# Substitutions in an antibody Fv directed at a STAS domain-containing protein

Target, a STAS domain-containing protein from Novimethylophilus (possibly one domain of it): MALIEQQGQRLVIRGAMTVETVGTLLNESLPLLAADVEIDLGEVDDVDSSAISLMFEWLRLAQDRKVAVTYANLPSTMISLAKLYEVLEIIPQRAGAAH

Starting Fv: VH: DVQLQESGPSLVKPSQTLSLTCSVTGDSIGSGFWSWIRKFPGNRLEYMGYVFFNGRALYNPSLKSRISITRDTSKNQYYLDLNSVTTEDTATYYCANGFGRYWGQGTLVTVSA VL: DIVLTQSPATLSVTPGNSVSLSCRASQSVSNLLHWYQQKSHESPRLLIKYANTLESGIPSRFSGSGSGTDFTLSINSVETEDFGMYFCQQSMQLIPTFGGGTKLEIK

The two are predicted to dock like this:
């Protein structure tokens, strides 16, 4: 199960970011990427490589819509995947307190 | 309103470096990511790689040892360098935003002795 | 790499008739599958993103369906301006790949 919830300028993702959920998360996020947003991944509890793919699709959408997307609270498994694909430095992460 | 335009040589000799420029108007290359895509004779498309907002690039593994994508944000331009070309690199080269919503017109590059 | 196989390679159609173009992926790409059109002497144009979402400005006679590994682009009542090449693209991988294309030509 996967959930996306808008909390002001934050989108909170809960549950799985896997090949089985990324399509639903993408579709539900389409109307929510209308302004600058921080995507909070701290409550994601299951990931596979499609999670990195979804993060890149959100960056593609952000570019197309001329909004800024930043990520916060990446789970350790997601950091490991991003390192494996050599893209951790490309993922925009906001520094400092964002909560 | 985003426009991309390729420029560079139309003929390159084998073993030389193919160098192309993409000039972007209507958007800043200082944000987002910007790509090179090529179309071979016979209509096969290949995504070559892209450069990101922070200047880092990600390349197609098949090209990794020969390709460099760089940018100059003060000119709003980004560049393709493909080293050690062969006749198999003959293609139409496109610049594009991101994964390819906006494309340049393309430039045919022939690699021939 | 995820291989996308498009069929048929060439599709001849009389304007006014409807057609369907197939794209099959070697492994699941979820809904991260996009369709492009390229007419002679033009650059590719995005038609459909995320399997079934019509890009702004694209006529409603175009539609997409499918998920996972099997995808279809449908053109209801083909117009003369629709002839050209059609490519699918997956973005499940960080370096996307394209299908080999389907040429839509006048019968």
């Amino acid at each position: 199960m996967a959930l996306i919830e808008q909390q002001g300028q934050r989108l909170v993702i809960r549950g799985a970011m896997t090949v089985e959920t990324v399509g639903t998360l993408l579709n539900e996020s389409l109307p929510l990427l209308a302004a600058d947003v921080e995507i909070d991944l701290g409550e994601v509890d299951d990931v596979d490589s499609s999670a990195i793919s979804l993060m890149f699709e959100w960056l593609r959408l952000a570019q197309d819509r001329k909004v800024a997307v930043t990520y916060a609270n990446l789970p350790s498994t997601m950091i490991s995947l991003a390192k494996l694909y050599e893209v951790l430095e490309i993922i925009p992460q906001r520094a400092g307190a964002a909560h | 309103d985003v426009q991309l335009q390729e420029s560079g040589p139309s003929l390159v000799k084998p073993s030389q470096t193919l160098s192309l420029t993409c000039s972007v108007t209507g958007d800043s290359i200082g944000s987002g990511f910007w790509s090179w895509i090529r179309k071979f004779p016979g209509n096969r498309l290949e995504y070559m790689g892209y450069v990101f907002f922070n200047g880092r690039a990600l390349y197609n593994p098949s090209l990794k040892s020969r390709i460099s994508i760089t940018r100059d944000t003060s000119k709003n331009q980004y560049y393709l360098d493909l080293n050690s070309v062969t006749t198999e690199d003959t293609a139409t080269y496109y610049c594009a935003n991101g994964f390819g919503r906006y494309w340049g017109q393309g430039t045919l590059v022939t690699v021939s002795a | 790499d995820i291989v996308l196989t498009q069929s048929p390679a060439t599709l001849s159609v009389t304007p006014g008739n409807s057609v369907s173009l197939s794209c099959r992926a070697s492994q699941s790409v979820s809904n991260l599958l996009h369709w492009y059109q390229q007419k002679s002497h033009e650059s590719p144009r995005l038609l459909i993103k995320y399997a079934n979402t019509l890009e702004s400005g694209i006529p409603s006679r175009f539609s997409g369906s499918g998920s996972g590994t099997d995808f279809t682009l449908s053109i209801n009542s083909v117009e003369t301006e629709d002839f050209g090449m059609y490519f699918c693209q997956q973005s499940m991988q960080l370096i996307p790949t394209f299908g080999g294309g389907t040429k839509l030509e006048i019968k």

The site was largely helical. The light chain met the target around Gly23, Leu26, Ser53 and Glu57, while the heavy chain covered Arg60, Gln63, Glu89 and Ile90. Both reached Phe56.

Antibody residues carry H: for heavy or L: for light and are numbered sequentially along each chain; target residues have no prefix. Each step modified the best design so far, called the reference. All structures and binding outcomes were computational estimates, and none was measured.

## Step 1: H:arginine 56 to lysine, H:glycine 98 to serine

This pair was predicted to be advantageous and became the reference. In CDR-H2, H:Lys56 preserved the salt bridge to Glu89 and the packing against Ile90. In CDR-H3, where glycine had only grazed Gln63, serine hydrogen-bonded to it and rested against Arg60. H:Phe33 also gained contact with Phe56. The new hydroxyl plausibly helped, although neither substitution was tested alone.

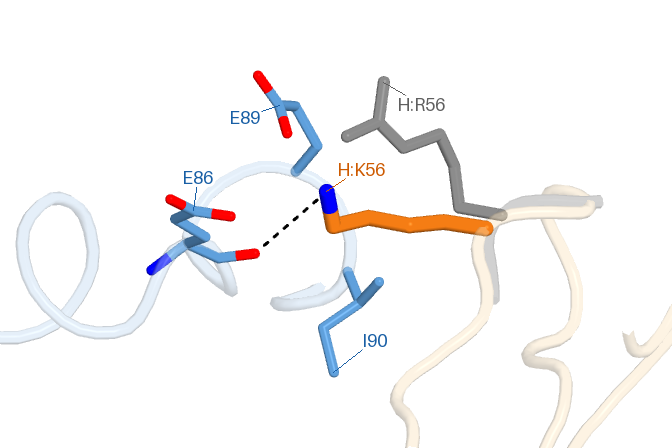
H:arginine 56 to lysine beside Glu86, Glu89 and Ile90, with the old side chain gray, the new orange and target residues blue. These views use one predicted model apiece and draw its polar contacts as dashes; the discussion ignores those that don't recur across predictions.

## Step 2: H:tyrosine 50 to asparagine, H:lysine 56 to phenylalanine, L:tyrosine 50 to arginine

The combination was predicted to be severely damaging, and no reliable pose emerged. In the reference, H:Tyr50 touched Phe56 and H:Lys56 paired with Glu89. L:Tyr50, in CDR-L2, lay against Leu26, Leu30 and Leu61 while hydrogen-bonding to Glu57. Losing either ring or the charge pair could have mattered.

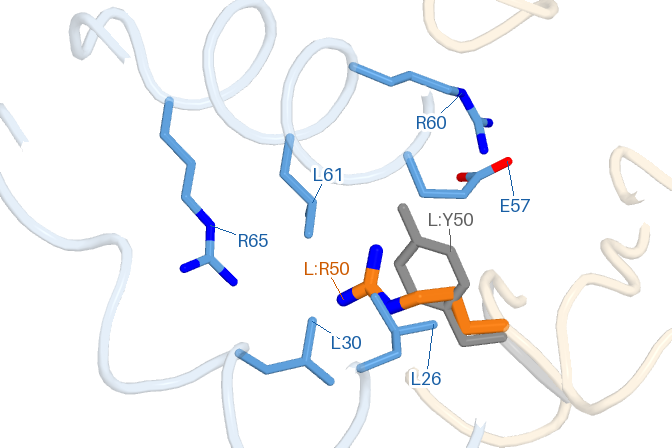
L:tyrosine 50 to arginine, overlaid on the reference pose near Leu26, Leu30, Glu57 and Leu61.

## Step 3: L:leucine 32 to aspartate

This CDR-L1 substitution was predicted to be highly damaging. Leucine had packed against Glu57; aspartate touched Leu26 but placed its negative charge near that glutamate. Repulsion probably disturbed the neighbourhood, where L:Asn31 lost Gly23 and L:Met92 lost Ser50.

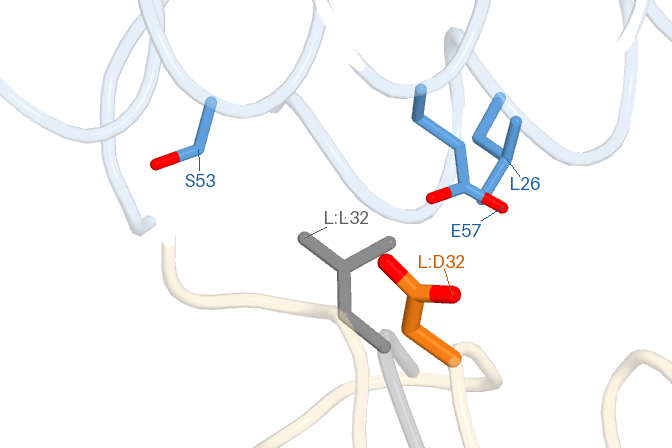
L:leucine 32 to aspartate, with Leu26, Ser53 and Glu57.

## Step 4: H:leucine 58 to phenylalanine

Enlarging this CDR-H2 residue was predicted to be severely damaging. Both side chains contacted Val87, but H:Asn54 lost its hydrogen bond to the Glu89 backbone, suggesting that the ring displaced its own loop.

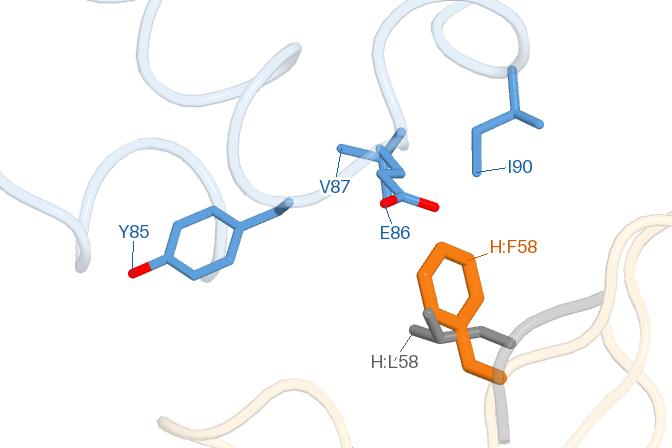
H:leucine 58 to phenylalanine, with Tyr85, Val87 and Ile90.

## Step 5: L:methionine 92 to threonine

Threonine at this CDR-L3 position was predicted to be damaging. The backbone hydrogen bond to Ser53 survived, but packing against Ser50 disappeared, presumably because the short, branched side chain lacked methionine's reach.

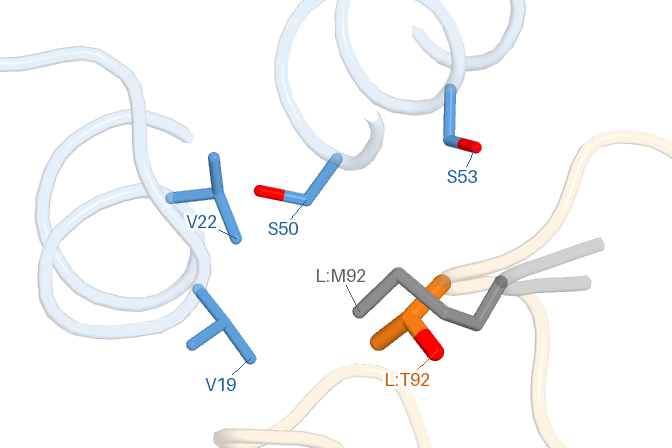
L:methionine 92 to threonine, near Ser50 and Ser53.

## Step 6: H:phenylalanine 53 to tyrosine, L:threonine 53 to glutamate

These substitutions were predicted to be tolerated but neutral, so the reference stood. In CDR-H2, tyrosine exchanged packing on Ile90 for a hydrogen bond to its backbone. In CDR-L2, glutamate, like threonine, scarcely reached Leu30. H:Tyr50 lost Phe56, and gains and losses may have cancelled.

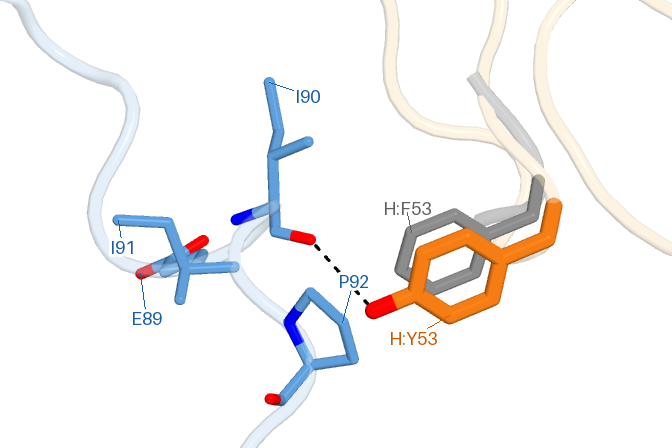
H:phenylalanine 53 to tyrosine, beside Glu89 through Pro92.

## Step 7: H:asparagine 54 to aspartate, L:leucine 94 to proline

Together these were predicted to be strongly damaging, and the pose shifted. H:Asn54 had bonded to the Glu89 backbone, whereas aspartate merely brushed Ser53. In CDR-L3, L:Leu94 had nestled among Ile52, Phe56 and Tyr85; proline met Leu59 instead. Either an acid near Glu89 or lost hydrophobic packing could explain the movement.

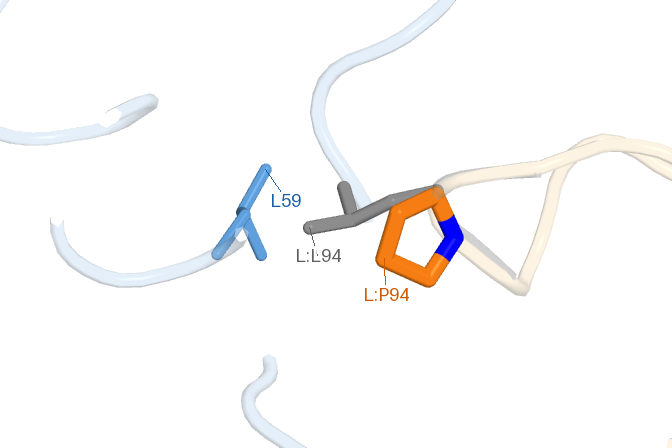
L:leucine 94 to proline near Leu59, with the old binder overlaid on the new pose.

## Step 8: H:aspartate 27 to tryptophan, H:phenylalanine 52 to leucine, L:tyrosine 50 to lysine

This set was predicted to be severely damaging and could not be placed with confidence. H:Asp27, in CDR-H1, had only skimmed Lys66. The aromatic losses seemed likelier causes, since H:Phe52 had covered Phe56 and Ile90, and L:Tyr50 the three target leucines.

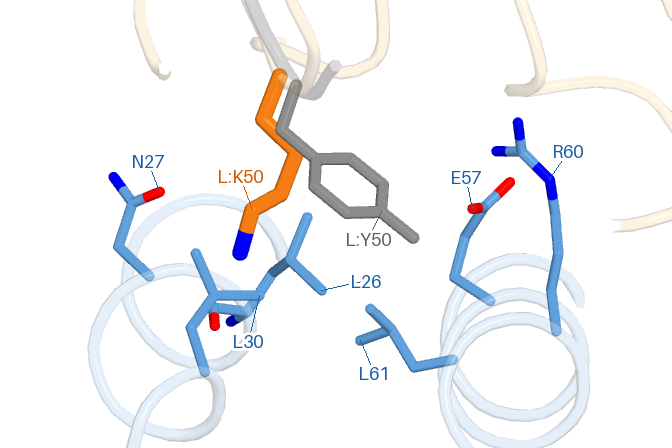
L:tyrosine 50 to lysine, overlaid on the reference pose near Leu26, Leu30, Glu57 and Leu61.

## Step 9: H:aspartate 27 to serine

Serine here was predicted to be damaging. The marginal Lys66 contact vanished; farther away, L:Tyr50 stopped packing against Glu57 and L:Leu94 gained a backbone hydrogen bond to Arg60. These scattered changes offered no clear explanation.

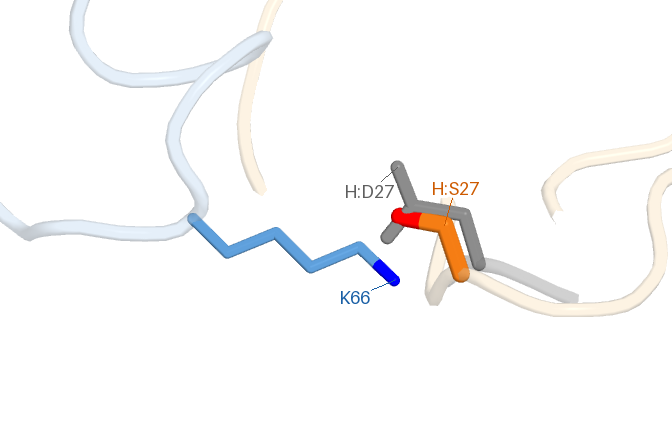
H:aspartate 27 to serine, with Lys66.

## Step 10: H:tyrosine 50 to histidine, H:lysine 56 to arginine, H:phenylalanine 99 to isoleucine

The trio was predicted to be highly damaging, leaving the pose uncertain. Arginine had already paired with Glu89 in the starting design, as lysine did. Suspicion therefore fell more on replacing H:Tyr50 against Phe56 or the CDR-H3 residue H:Phe99 against Arg60.

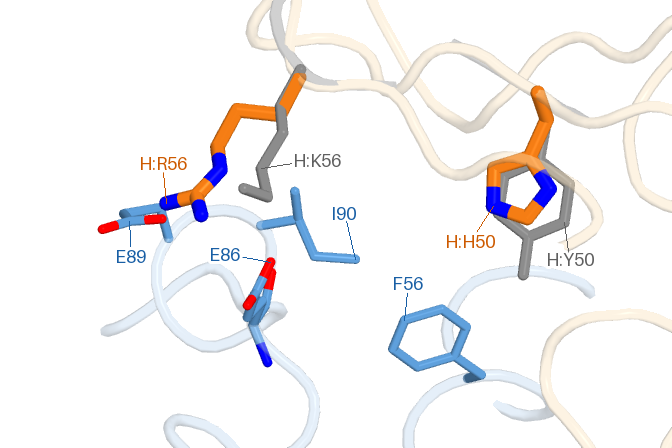
H:lysine 56 to arginine and H:tyrosine 50 to histidine, overlaid on the reference pose near Phe56, Glu89 and Ile90.

## Step 11: H:aspartate 27 to serine, H:asparagine 54 to threonine

Predicted to be severely damaging, this pair yielded no dependable pose. The serine substitution near Lys66 had cost less alone, implicating threonine, which perhaps could not reproduce asparagine's bond to the Glu89 backbone.

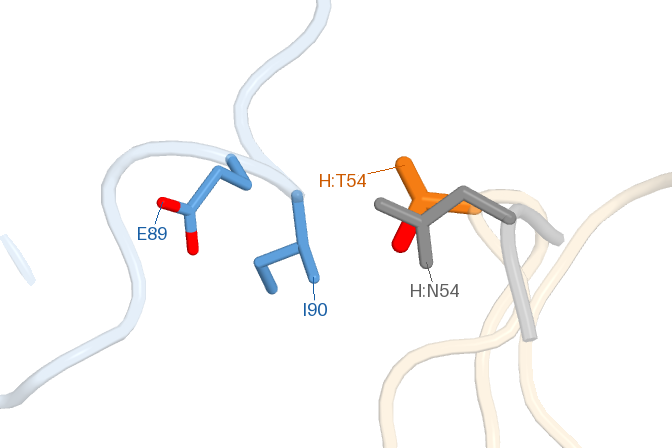
H:asparagine 54 to threonine, overlaid on the reference pose beside Glu89 and Ile90.

## Step 12: H:phenylalanine 33 to tyrosine, H:asparagine 54 to leucine

The two substitutions were predicted to be damaging. In CDR-H1, tyrosine retained the packing against Phe56 and Leu59 and the backbone bond to Gln63. Leucine, whose side chain cannot hydrogen-bond, lost Glu89 and seemed the likelier cause, although H:Tyr50 also lost Phe56.

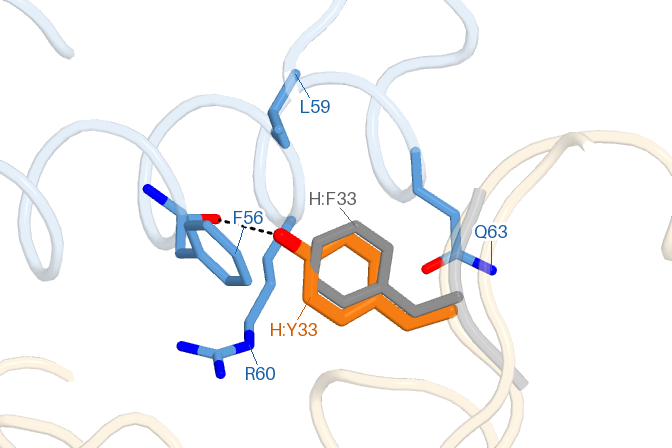
H:phenylalanine 33 to tyrosine, with Phe56, Leu59, Arg60 and Gln63.

## Step 13: L:leucine 32 to arginine

Arginine was predicted to be strongly damaging. Rather than pairing with leucine's neighbour Glu57, it bonded to the Glu89 backbone in a different pose. With both charges disfavored, this position appeared to suit a modest nonpolar side chain.

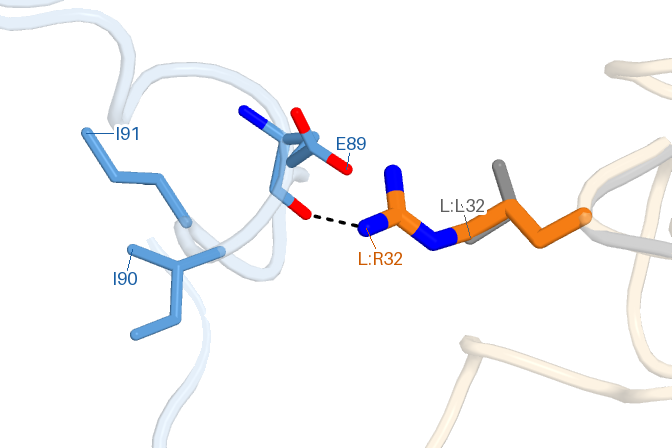
L:leucine 32 to arginine near Glu89, Ile90 and Ile91, with the old binder overlaid on the new pose.

## Step 14: H:phenylalanine 53 to tyrosine

Alone, this substitution was predicted to be advantageous and was carried forward. Tyrosine kept the Ile90 packing, reached Pro92 and hydrogen-bonded to the Ile90 backbone, although H:Tyr50 again lost Phe56. By inference, L:Glu53 had masked the benefit in step 6.

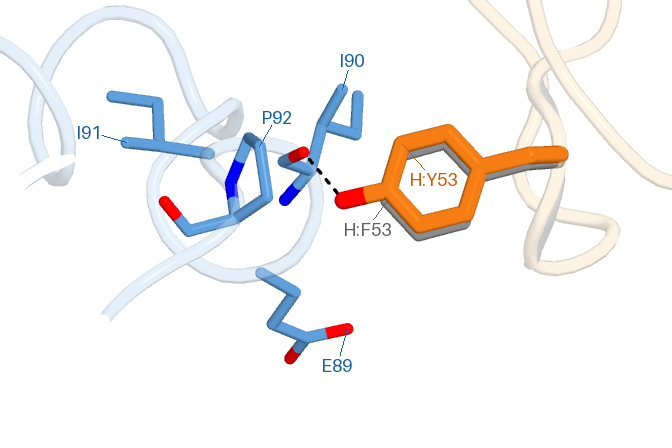
H:phenylalanine 53 to tyrosine, with Glu89, Ile90, Ile91 and Pro92.

## Step 15: H:tyrosine 50 to histidine, L:tyrosine 50 to alanine

Replacing both tyrosines was predicted to be severely damaging. H:Tyr50 had bonded to Arg60 in the new reference, but histidine made no lasting contact. Alanine only grazed Leu26 and gave up Leu30, Glu57 and Leu61. Contacts gained elsewhere apparently could not compensate.

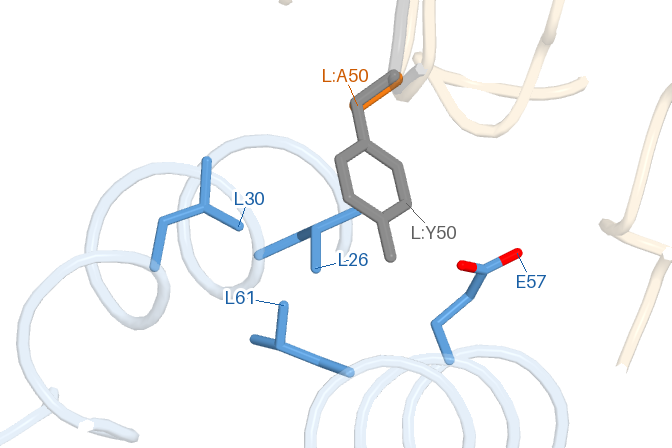
L:tyrosine 50 to alanine, with Leu26, Leu30, Glu57 and Leu61.

## Step 16: H:serine 31 to arginine, L:threonine 53 to glutamine, L:proline 96 to glycine

This combination was predicted to be advantageous, and all three entered the reference. The longer, uncharged L:Gln53 packed against Leu30, which threonine had scarcely reached. H:Arg31 in CDR-H1 remained peripheral, near Gln63 and Lys66, and neither L:Pro96 nor L:Gly96 in CDR-L3 held a target contact. New backbone hydrogen bonds joined H:Gly26 to Lys66 and H:Ser98 to Arg60, while H:Asp27 and H:Tyr50 lost their bonds to those residues. No single substitution could be credited.

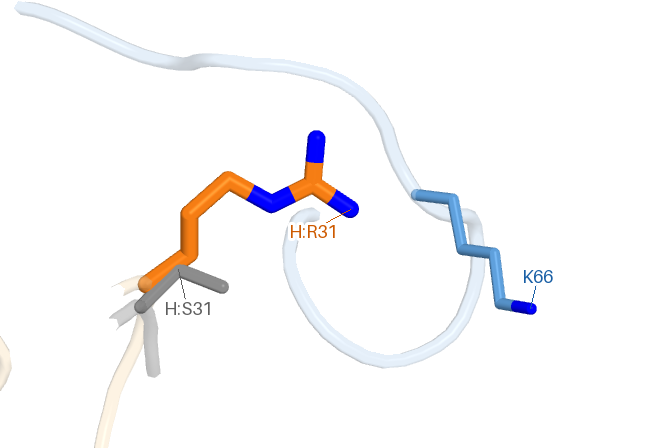
H:serine 31 to arginine, with Lys66.

## Step 17: H:serine 98 to aspartate, H:tyrosine 102 to proline, L:tyrosine 50 to methionine

These three were predicted to be damaging. H:Asp98 formed a salt bridge with Arg60 but surrendered hydrogen bonds to Arg60 and Gln63. Proline removed a faint CDR-H3 contact with Asp64. Methionine still covered the three leucines but lost Glu57, suggesting that hydrophobicity supplied only part of tyrosine's role.

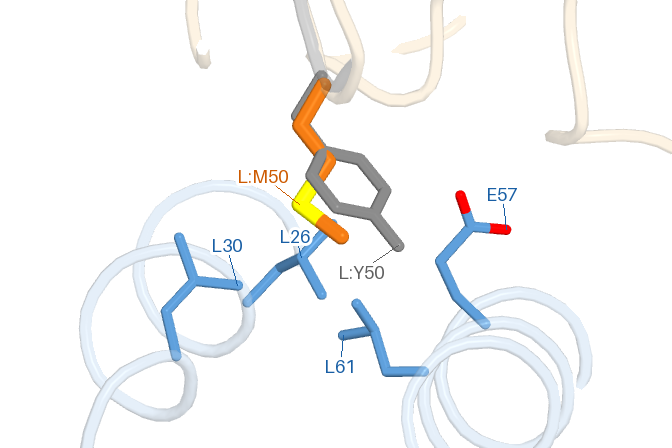
L:tyrosine 50 to methionine, with Leu26, Leu30, Glu57 and Leu61.

## The final design and the target's preferences

The best design came from step 16: VH: DVQLQESGPSLVKPSQTLSLTCSVTGDSIGRGFWSWIRKFPGNRLEYMGYVFYNGKALYNPSLKSRISITRDTSKNQYYLDLNSVTTEDTATYYCANSFGRYWGQGTLVTVSA VL: DIVLTQSPATLSVTPGNSVSLSCRASQSVSNLLHWYQQKSHESPRLLIKYANQLESGIPSRFSGSGSGTDFTLSINSVETEDFGMYFCQQSMQLIGTFGGGTKLEIK

It carried H:Arg31, H:Tyr53, H:Lys56, H:Ser98, L:Gln53 and L:Gly96. Its interface was confidently modelled, and its predicted binding was far better than that of the starting Fv.

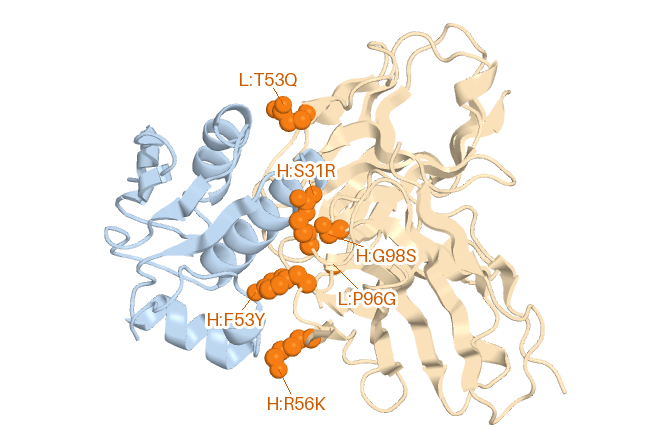
The final complex, with the target pale blue, the binder pale orange and substituted side chains as orange spheres.

On the light chain, the predictions favored tyrosine at L:50, whose ring covered Leu26, Leu30 and Leu61 while its hydroxyl could serve Glu57. They also favored nonpolar L:Leu32 beside Glu57 and the long L:Met92 against Ser50. Less directly, they supported L:Leu94 against Ile52 and Phe56, and neutral L:Gln53 at Leu30.

On the heavy chain, the clearest preferences were H:Tyr53, combining packing with a bond to the Ile90 backbone, and leucine over phenylalanine at H:58. The favored interface also placed aromatic H:Phe33, H:Phe52 and H:Phe99 along Phe56 to Leu61, hydrogen-bonding H:Asn54 and positive H:Lys56 at Glu89, and small, polar H:Ser98 at Gln63, though evidence for these came from combined substitutions. The predictions disfavored charge at L:32, shortening L:Met92, serine at H:27, and every tested combination that replaced H:Asn54, H:Tyr50 or L:Tyr50.